Stepwise mutation of a minibinder against a Eubacteriales nuclease domain

The target was the Phage-Barnase-EndoU-ColicinE5/D-RelE like nuclease 3 domain-containing protein from Eubacteriales.

Target sequence: MIDKYKAYKKVGVINAEAATKLGFEFYGDVYASPGVLRHIIRRHGKQLTRNIKDNLTIIIERIICSPDYIGMNRRKTEIGAIELVKKIDSYIMLVLEFDTQNRYLYVASMYPVTKSKMKNKLYSGSIKEAV

Starting binder sequence: MKEIYKKIIKEIDKMLDIVFDMMDAIRNDEEAAKNPELQKLYLKLRSIMNFLHFQEAYYKERL

Computed backbone of the complex, before any changes:
């Protein structure tokens, strides 16, 4: 059924309840591509611990399953992006997007964020505690 | 034949990295959110990303 995405791996689920809490119109299975995983390491690896880099897929799964903070980034012409943050050695931001043409959620980016950046996002209300 | 496939896979990886860099640049810029041409480009880049991953998998299966 998803043979054209054979290279992609399911890394989690955003259910309807979580989507409603985020104010996000779309939910379902979340996929990570091998290309995005390599890109994350190439662009952000110097700022990531060995634990995170050696266990990248597991870390992504944990962030999706039990984030510490959640939010939305509405800076696109489409419906925006889901932002999930979890403290793992450092605060790790995971960005998910919805592909409206192929109708699936995918990992768009992952990178560490500073405590200062976290405080700013909380004060602005762009993220909130997942509770 | 397999050496050619390995080369194609290697070049696809480079292309994916460029596509992700372009998508990151558009995603992370506030003015890009207001620019309809850049938003259309972002959608095209996402389509290219999906195609390249499909092609990469195709050639990897044939090694």
């Amino acid at each position: 059924m998803i043979d054209k995405y054979k290279a992609y791996k399911k890394v989690g689920v955003i259910n309807a309840e979580a989507a409603t809490k985020l104010g996000f119109e779309f939910y379902g299975d979340v996929y990570a591509s091998p290309g995005v995983l390599r890109h994350i390491i190439r662009r952000h690896g110097k700022q990531l611990t060995r634990n995170i880099k050696d266990n990248l897929t597991i870390i992504i799964e944990r962030i999706i399953c039990s984030p510490d903070y959640i939010g939305m980034n509405r800076r696109k012409t489409e419906i925006g992006a889901i932002e999930l943050v979890k403290k793992i050695d450092s605060y790790i931001m995971l960005v998910l997007e919805f592909d409206t043409q192929n109708r699936y959620l995918y990992v768009a980016s992952m990178y560490p964020v500073t405590k200062s950046k976290m405080k700013n996002k909380l004060y602005s209300g762009s993220i909130k505690e997942a509770v | 034949m397999k050496e050619i496939y390995k080369k194609i896979i290697k070049e696809i990886d480079k292309m994916l990295d460029i596509v992700f860099d372009m998508m990151d640049a558009i995603r992370n810029d506030e003015e890009a959110a207001k620019n309809p041409e850049l938003q259309k480009l972002y959608l095209k880049l996402r389509s290219i990303m999906n195609f390249l991953h499909f092609q990469e998998a195709y050639y990897k299966e044939r090694l």

All structures and binding outcomes were predicted computationally, and none was measured.

The first round put threonine in place of the binder's His53 and tyrosine in place of Glu56. On the target, the histidine had touched Tyr8, Ser33, Pro34 and Gly35, and the glutamate had paired with Arg38. Against the target, the variant was predicted to perform better than the starting design, and it became the current lead. Thr53 rested on target Ala7 and Tyr8, while Tyr56 made no lasting contact. A smaller residue may have suited position 53, although neither mutation was tested alone.

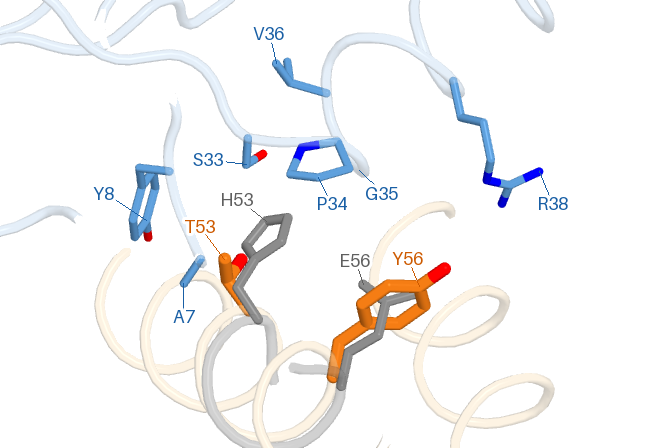
Thr53 and Tyr56 near target Ala7, Tyr8 and Arg38, with old side chains gray, new ones orange and target residues blue. The close-ups each come from a single predicted structure, whose polar contacts are dashed; the text follows the consensus of the predictions, so the two can differ.

Round two placed serine at Asp17, which had engaged target His39 and Arg42, and leucine at Thr53. In the model, this variant seemed to bind far less strongly than the current lead. Ser17 hydrogen-bonded to target Arg42 without a salt bridge, and Leu53 lay against target Tyr8 and Ser33. Lost charge, added bulk or both could have been responsible.

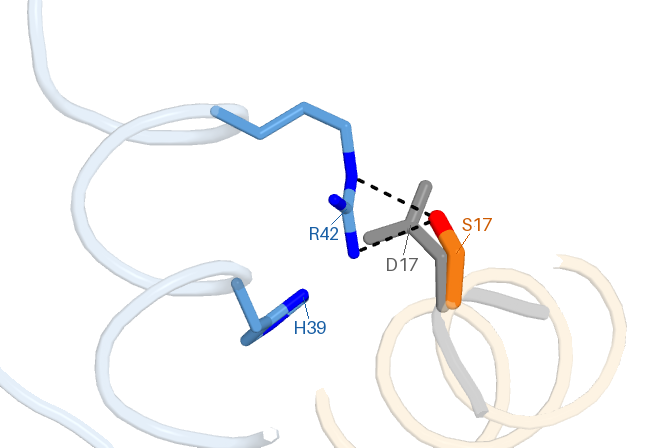
Serine in place of Asp17, with target His39 and Arg42.

In round three, glutamate replaced both Phe54, which had rested on target Ile2, Ala7 and Tyr8, and the unengaged Tyr56. The variant showed better predicted binding and became the current lead. Glu54 only grazed the target, but the restored Glu56 regained its salt bridge with target Arg38. Added negative charge plausibly suited a surface bearing that arginine and Lys4.

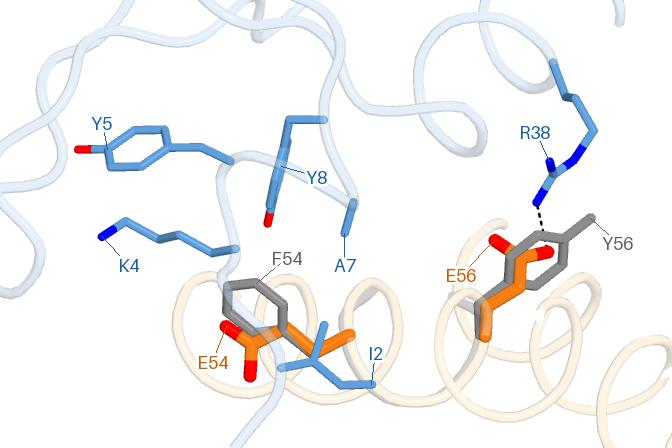
Glutamates in place of Phe54 and Tyr56, with target Ile2, Lys4 and Arg38.

Round four put glutamate in place of Asp21, valine in place of Ile26 and phenylalanine in place of Arg46. On the target, the aspartate had paired with Arg43, the isoleucine had brushed Arg75, and the arginine had engaged Glu78, Phe98, Asp99 and Tyr106. The variant was predicted to perform far worse than the current lead. It could not be placed reliably, so its contacts were unknown, though removing a positive charge from an acidic patch was a plausible cost.

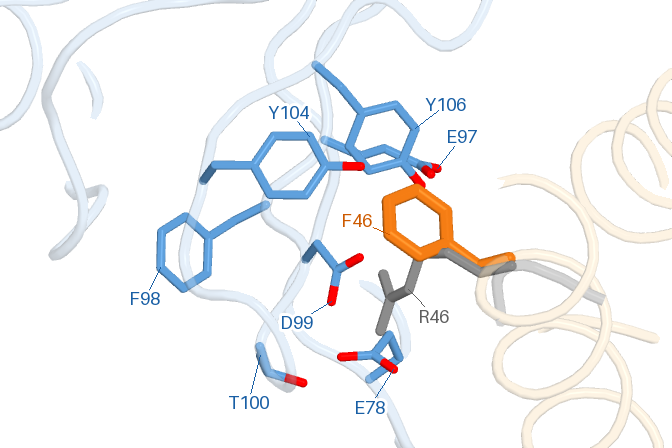
Phenylalanine in place of Arg46, superimposed on the earlier pose near target Glu78, Asp99 and Tyr106.

Round five exchanged Phe20, which had covered target Gly35, Val36 and His39, for asparagine, and Asn50, hydrogen-bonded to target Tyr8, Asp99 and Tyr104, for tyrosine. The modelled variant appeared to bind less strongly than the current lead. Asn20 touched only target His39, and Tyr50 lost the hydrogen bonds to both target tyrosines. Reduced nonpolar contact and a disturbed polar network may each have contributed.

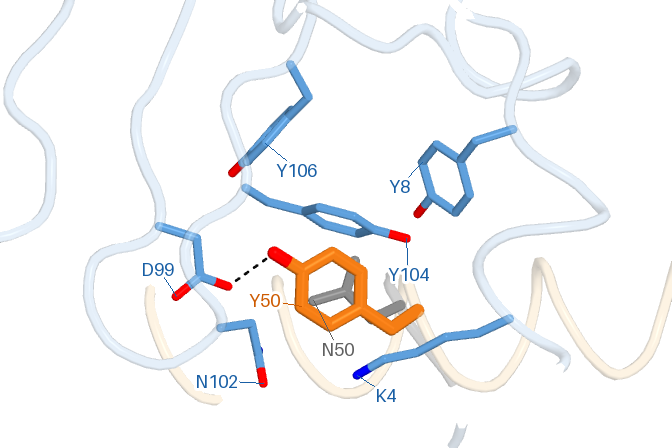
Tyrosine in place of Asn50, with target Tyr8, Asp99 and Tyr104.

Round six introduced leucine at Ser47, which had skimmed target Gln101, isoleucine at the hydrogen-bonding Asn50, and histidine at Lys60, a neighbor of target Arg38. The variant showed much poorer computed binding. Leu47 and His60 made little or no contact, and Ile50 merely leaned on target Asp99. Losing the asparagine's hydrogen bonds probably outweighed any relief of charge repulsion at position 60.

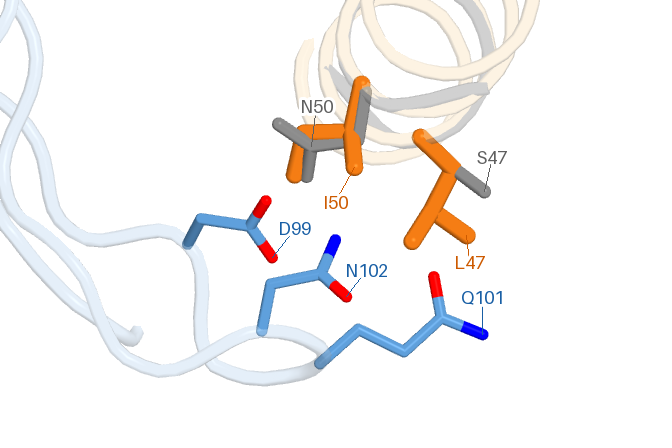
Ile50 and Leu47 near target Asp99, Gln101 and Asn102, with the old binder superimposed on the new pose.

In round seven, aspartate replaced Glu30 and glutamine replaced Lys34, neither in steady contact, while lysine replaced Met49, which had lain against target Tyr106. Against the target, the variant was predicted to perform better than the current lead, and all three mutations were carried forward. Asp30 and Gln34 remained unengaged, while Lys49 kept the contact and added a hydrogen bond to target Tyr104. Lysine's long carbon chain and polar tip offered a likely explanation, although its effect was not isolated.

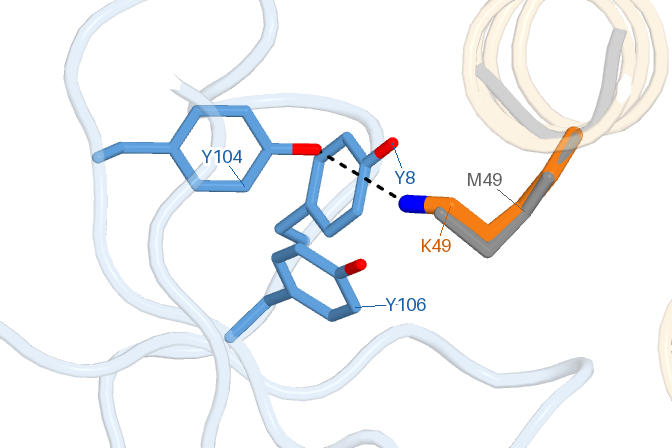
Lysine in place of Met49, with target Tyr8, Tyr104 and Tyr106.

Round eight put phenylalanine in place of Leu16, serine in place of Asp21 and proline in place of Arg27. The aspartate had paired with target Arg43, while the other two had made only glancing contacts. By prediction, the variant seemed to bind far less strongly than the current lead. No dependable complex emerged, perhaps because proline disrupts helices and serine cannot form a salt bridge.

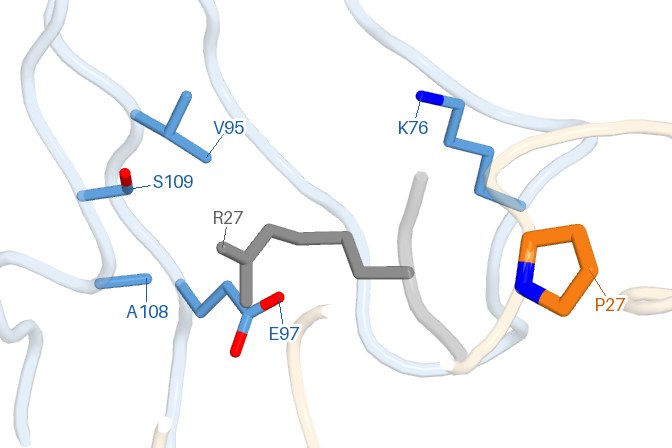
Proline in place of Arg27, superimposed on the earlier pose near target Val95, Glu97 and Ala108.

Round nine substituted methionine for Tyr42, which had touched target Ile79 and hydrogen-bonded to Glu97, and arginine for Ala57, which had rested on target Ala7. The variant showed poorer predicted binding. Met42 held no stable contact, and Arg57 lay against target Lys6 and Ala7. Losing the ring and its hydroxyl may have mattered, as may bringing two positive charges together.

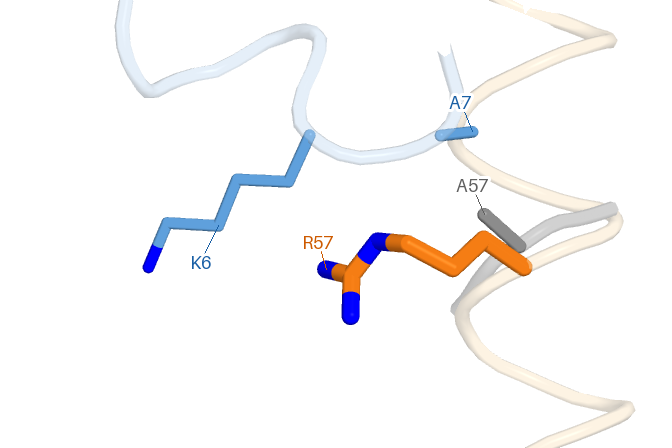
Arginine in place of Ala57, with target Lys6 and Ala7.

In round ten, glutamate replaced Asp21, the partner of target Arg43, and lysine replaced the unengaged Asn28. The variant was computed to perform far worse against the target than the current lead. Glu21 kept the salt bridge and Lys28 reached target Tyr111, but the binder's Lys49 and Asn50 lost hydrogen bonds to target Tyr104 and Asp99, respectively. The new side chains may have shifted the binder at the expense of its third helix.

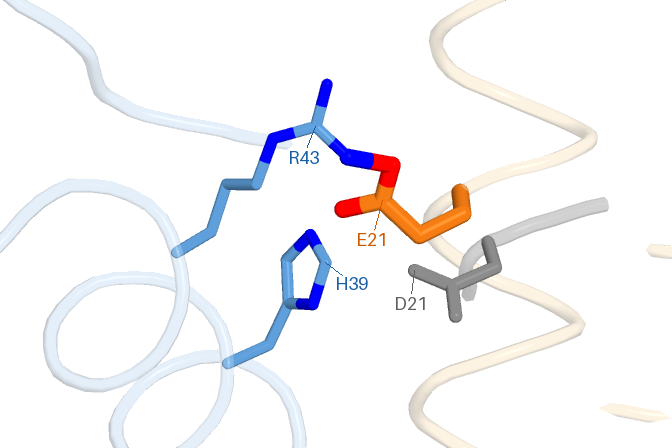
Glutamate in place of Asp21, with target His39 and Arg43.

Round eleven returned the unengaged Asp30 to glutamate and put glutamine in place of Arg46, which by then paired with target Glu97 and touched Asp99 and Tyr106. The modelled variant seemed to bind less strongly than the current lead. Glu30 gained a salt bridge with target Arg75, while Gln46 retained the arginine's partners except Glu97. This suggested that the charge at position 46 was worth more than the new pairing.

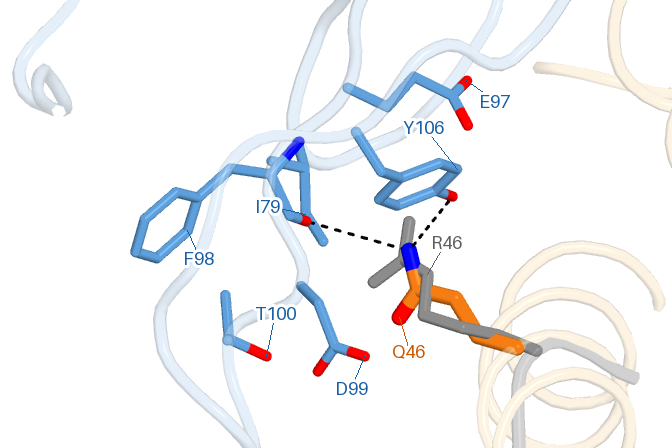
Glutamine in place of Arg46, with target Glu97, Asp99 and Tyr106.

Round twelve placed glutamine at Asn28, which had no steady partner, and glutamate at Thr53, which had rested on target Tyr8. The variant showed much poorer predicted binding. Gln28 met target Tyr111, and Glu53 hydrogen-bonded to target Tyr8 and Ser33. However, the binder's Asn50 lost its bond to that same Tyr8 and Ala57 left target Ala7, so the new contacts may have displaced better ones.

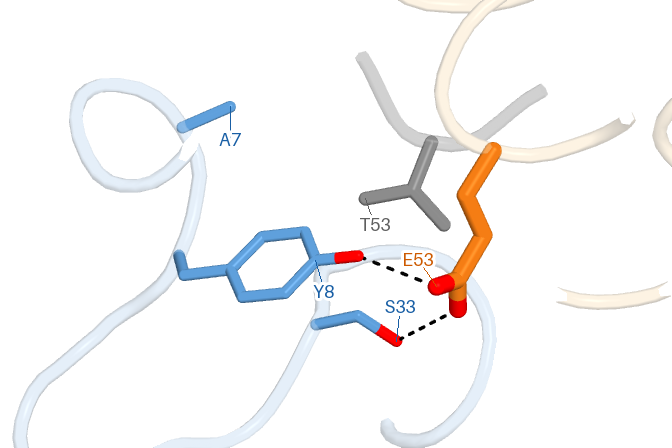
Glutamate in place of Thr53, with target Ala7, Tyr8 and Ser33.

In round thirteen, serine replaced Phe20, which had covered target Gly35, Val36 and His39, and leucine replaced Arg27, which had grazed the target's strands near Glu97. Against the target, the variant was predicted to perform far worse than the current lead. Its placement was too uncertain to reveal contacts, though loss of the aromatic ring was a reasonable suspect, as in round five.

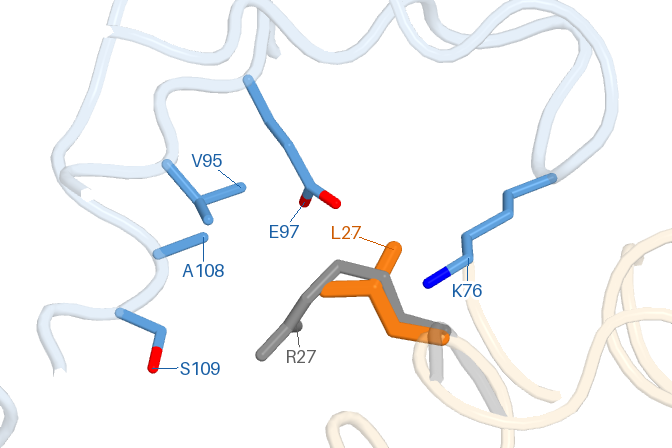
Leucine in place of Arg27, superimposed on the earlier pose near target Val95, Glu97 and Ala108.

Round fourteen put glutamate in place of Asp17, the partner of target His39 and Arg42, and arginine in place of the unengaged Gln39. In the model, the variant seemed to bind about as strongly as the current lead, which was retained. Glu17 kept both partners and added a salt bridge to target Arg43, while Arg39 paired with target Glu78. The contacts did not explain why these additions brought no gain.

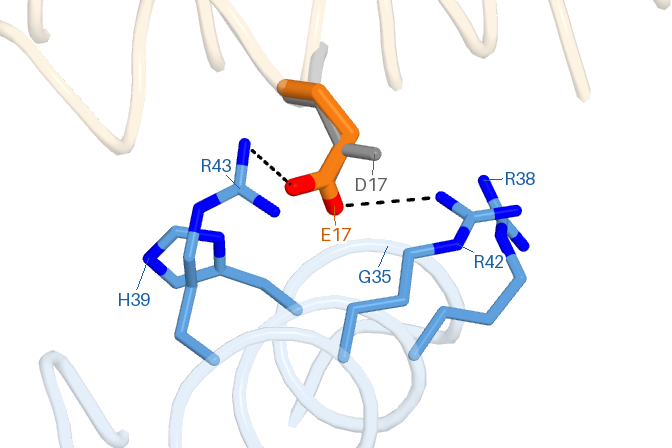
Glutamate in place of Asp17, with target His39, Arg42 and Arg43.

Round fifteen substituted glutamine for Leu16, which had brushed target Gly35 and Arg38, and tyrosine for Asp24, which had hydrogen-bonded to target His39. The variant showed poorer computed binding. Gln16 hydrogen-bonded to target Arg38, and Tyr24 settled against target His44 and Tyr111. These contacts apparently did not compensate for the aspartate's lost bond and charge.

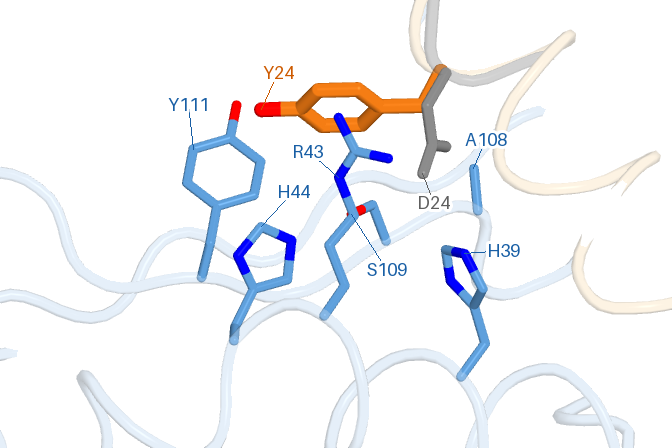
Tyrosine in place of Asp24, with target His39, His44 and Tyr111.

In round sixteen, asparagine replaced Asp21, opposite target Arg43, and tryptophan replaced the unengaged Ala33. The variant was predicted to perform far worse than the current lead. Asn21 held that arginine by a hydrogen bond instead of a salt bridge, and Trp33 met target Lys76 and Ile79. The binder's Lys49 and Asn50 also gave up hydrogen bonds, suggesting that altered seating compounded the loss of charge.

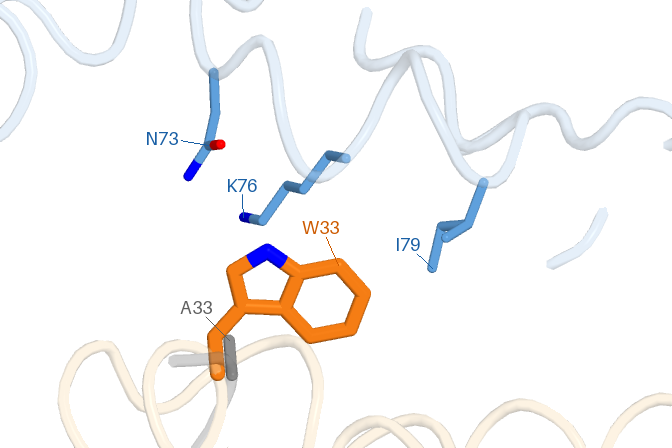
Tryptophan in place of Ala33 near target Lys76 and Ile79, with the old binder superimposed on the new pose.

Round seventeen placed lysine at the unengaged Gln34, glutamate at Thr53 and alanine at Glu54, the latter two having touched target Tyr8 and Ile2, respectively. The modelled variant appeared to bind less strongly than the current lead. Lys34 and Ala54 made only faint contact. Glu53 hydrogen-bonded to target Ser33 and the Gly35 backbone, but the binder's Arg46 and Lys49 lost their bonds to target Tyr106 and Tyr104. Again, a longer residue at position 53 may have unsettled the rest of its helix.

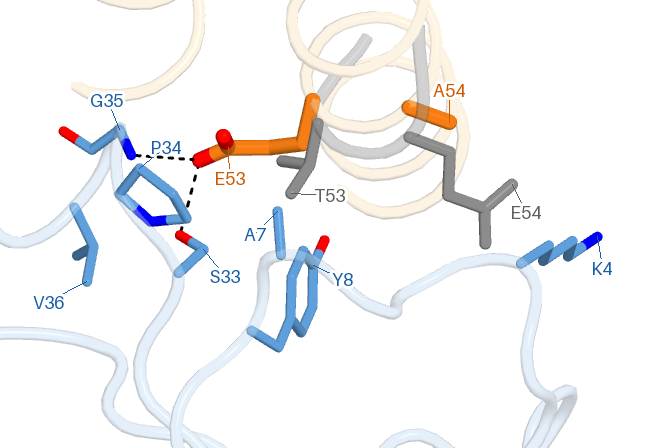
Glutamate in place of Thr53 and alanine in place of Glu54, with target Lys4, Tyr8 and Ser33.

Round eighteen put tyrosine in place of Asp24, lysine in place of Asn50 and valine in place of Ala57. On the target, the aspartate had bonded to His39, the asparagine to Tyr8, Asp99 and Tyr104, and the alanine had touched Ala7. The variant showed far poorer predicted binding. It had no trustworthy pose, so crowding by three larger side chains remained only a conjecture.

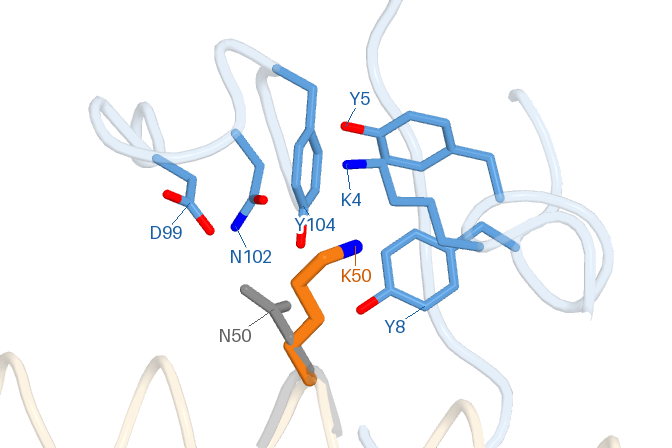
Lysine in place of Asn50, with target Tyr8, Asp99 and Tyr104.

The best design overall came from round seven and differed from the start by Asp30, Gln34, Lys49, Thr53 and Glu54. It was predicted to bind far better than the starting design, through a confidently modelled interface.

Final binder sequence: MKEIYKKIIKEIDKMLDIVFDMMDAIRNDDEAAQNPELQKLYLKLRSIKNFLTEQEAYYKERL

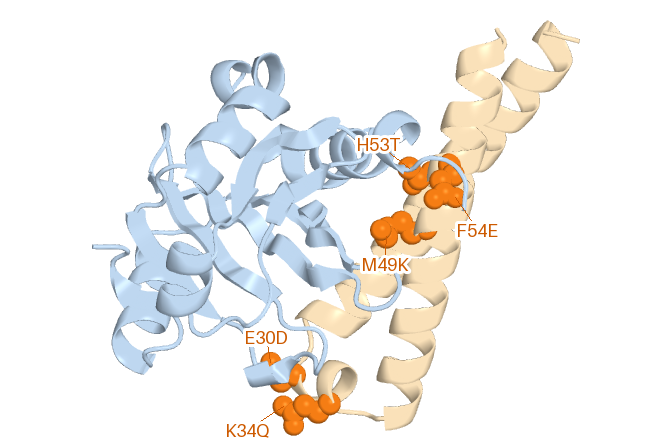
The final complex, with the target pale blue, the binder pale orange and side chains that differ from the start as orange spheres.

Because mutations always came in groups, preferences at single positions remained inferences. On the binder's first helix, the predictions favored acidic residues at 13, 17, 21 and 24, facing target Arg38, His39, Arg42 and Arg43, with phenylalanine at 20 over target Gly35 and Val36. Glutamate appeared tolerable at 17, whereas every variant that replaced Asp21 fared far worse.

On the third helix, they favored tyrosine at 42 and arginine at 46 against target Glu97, lysine at 49 beside target Tyr104 and Tyr106, and asparagine at 50 linking target Tyr8, Asp99 and Tyr104. Small side chains suited 53 and 57, and glutamates at 56 and 61 complemented target Arg38 and Lys6. The predictions argued against removing the rings at 20 and 42, neutralizing the central salt bridges, replacing Arg27 with proline or leucine, and enlarging positions 24, 50 or 53. Above all, they favored keeping the hydrogen bonds of Arg46, Lys49 and Asn50 over adding contacts at the edge of the interface.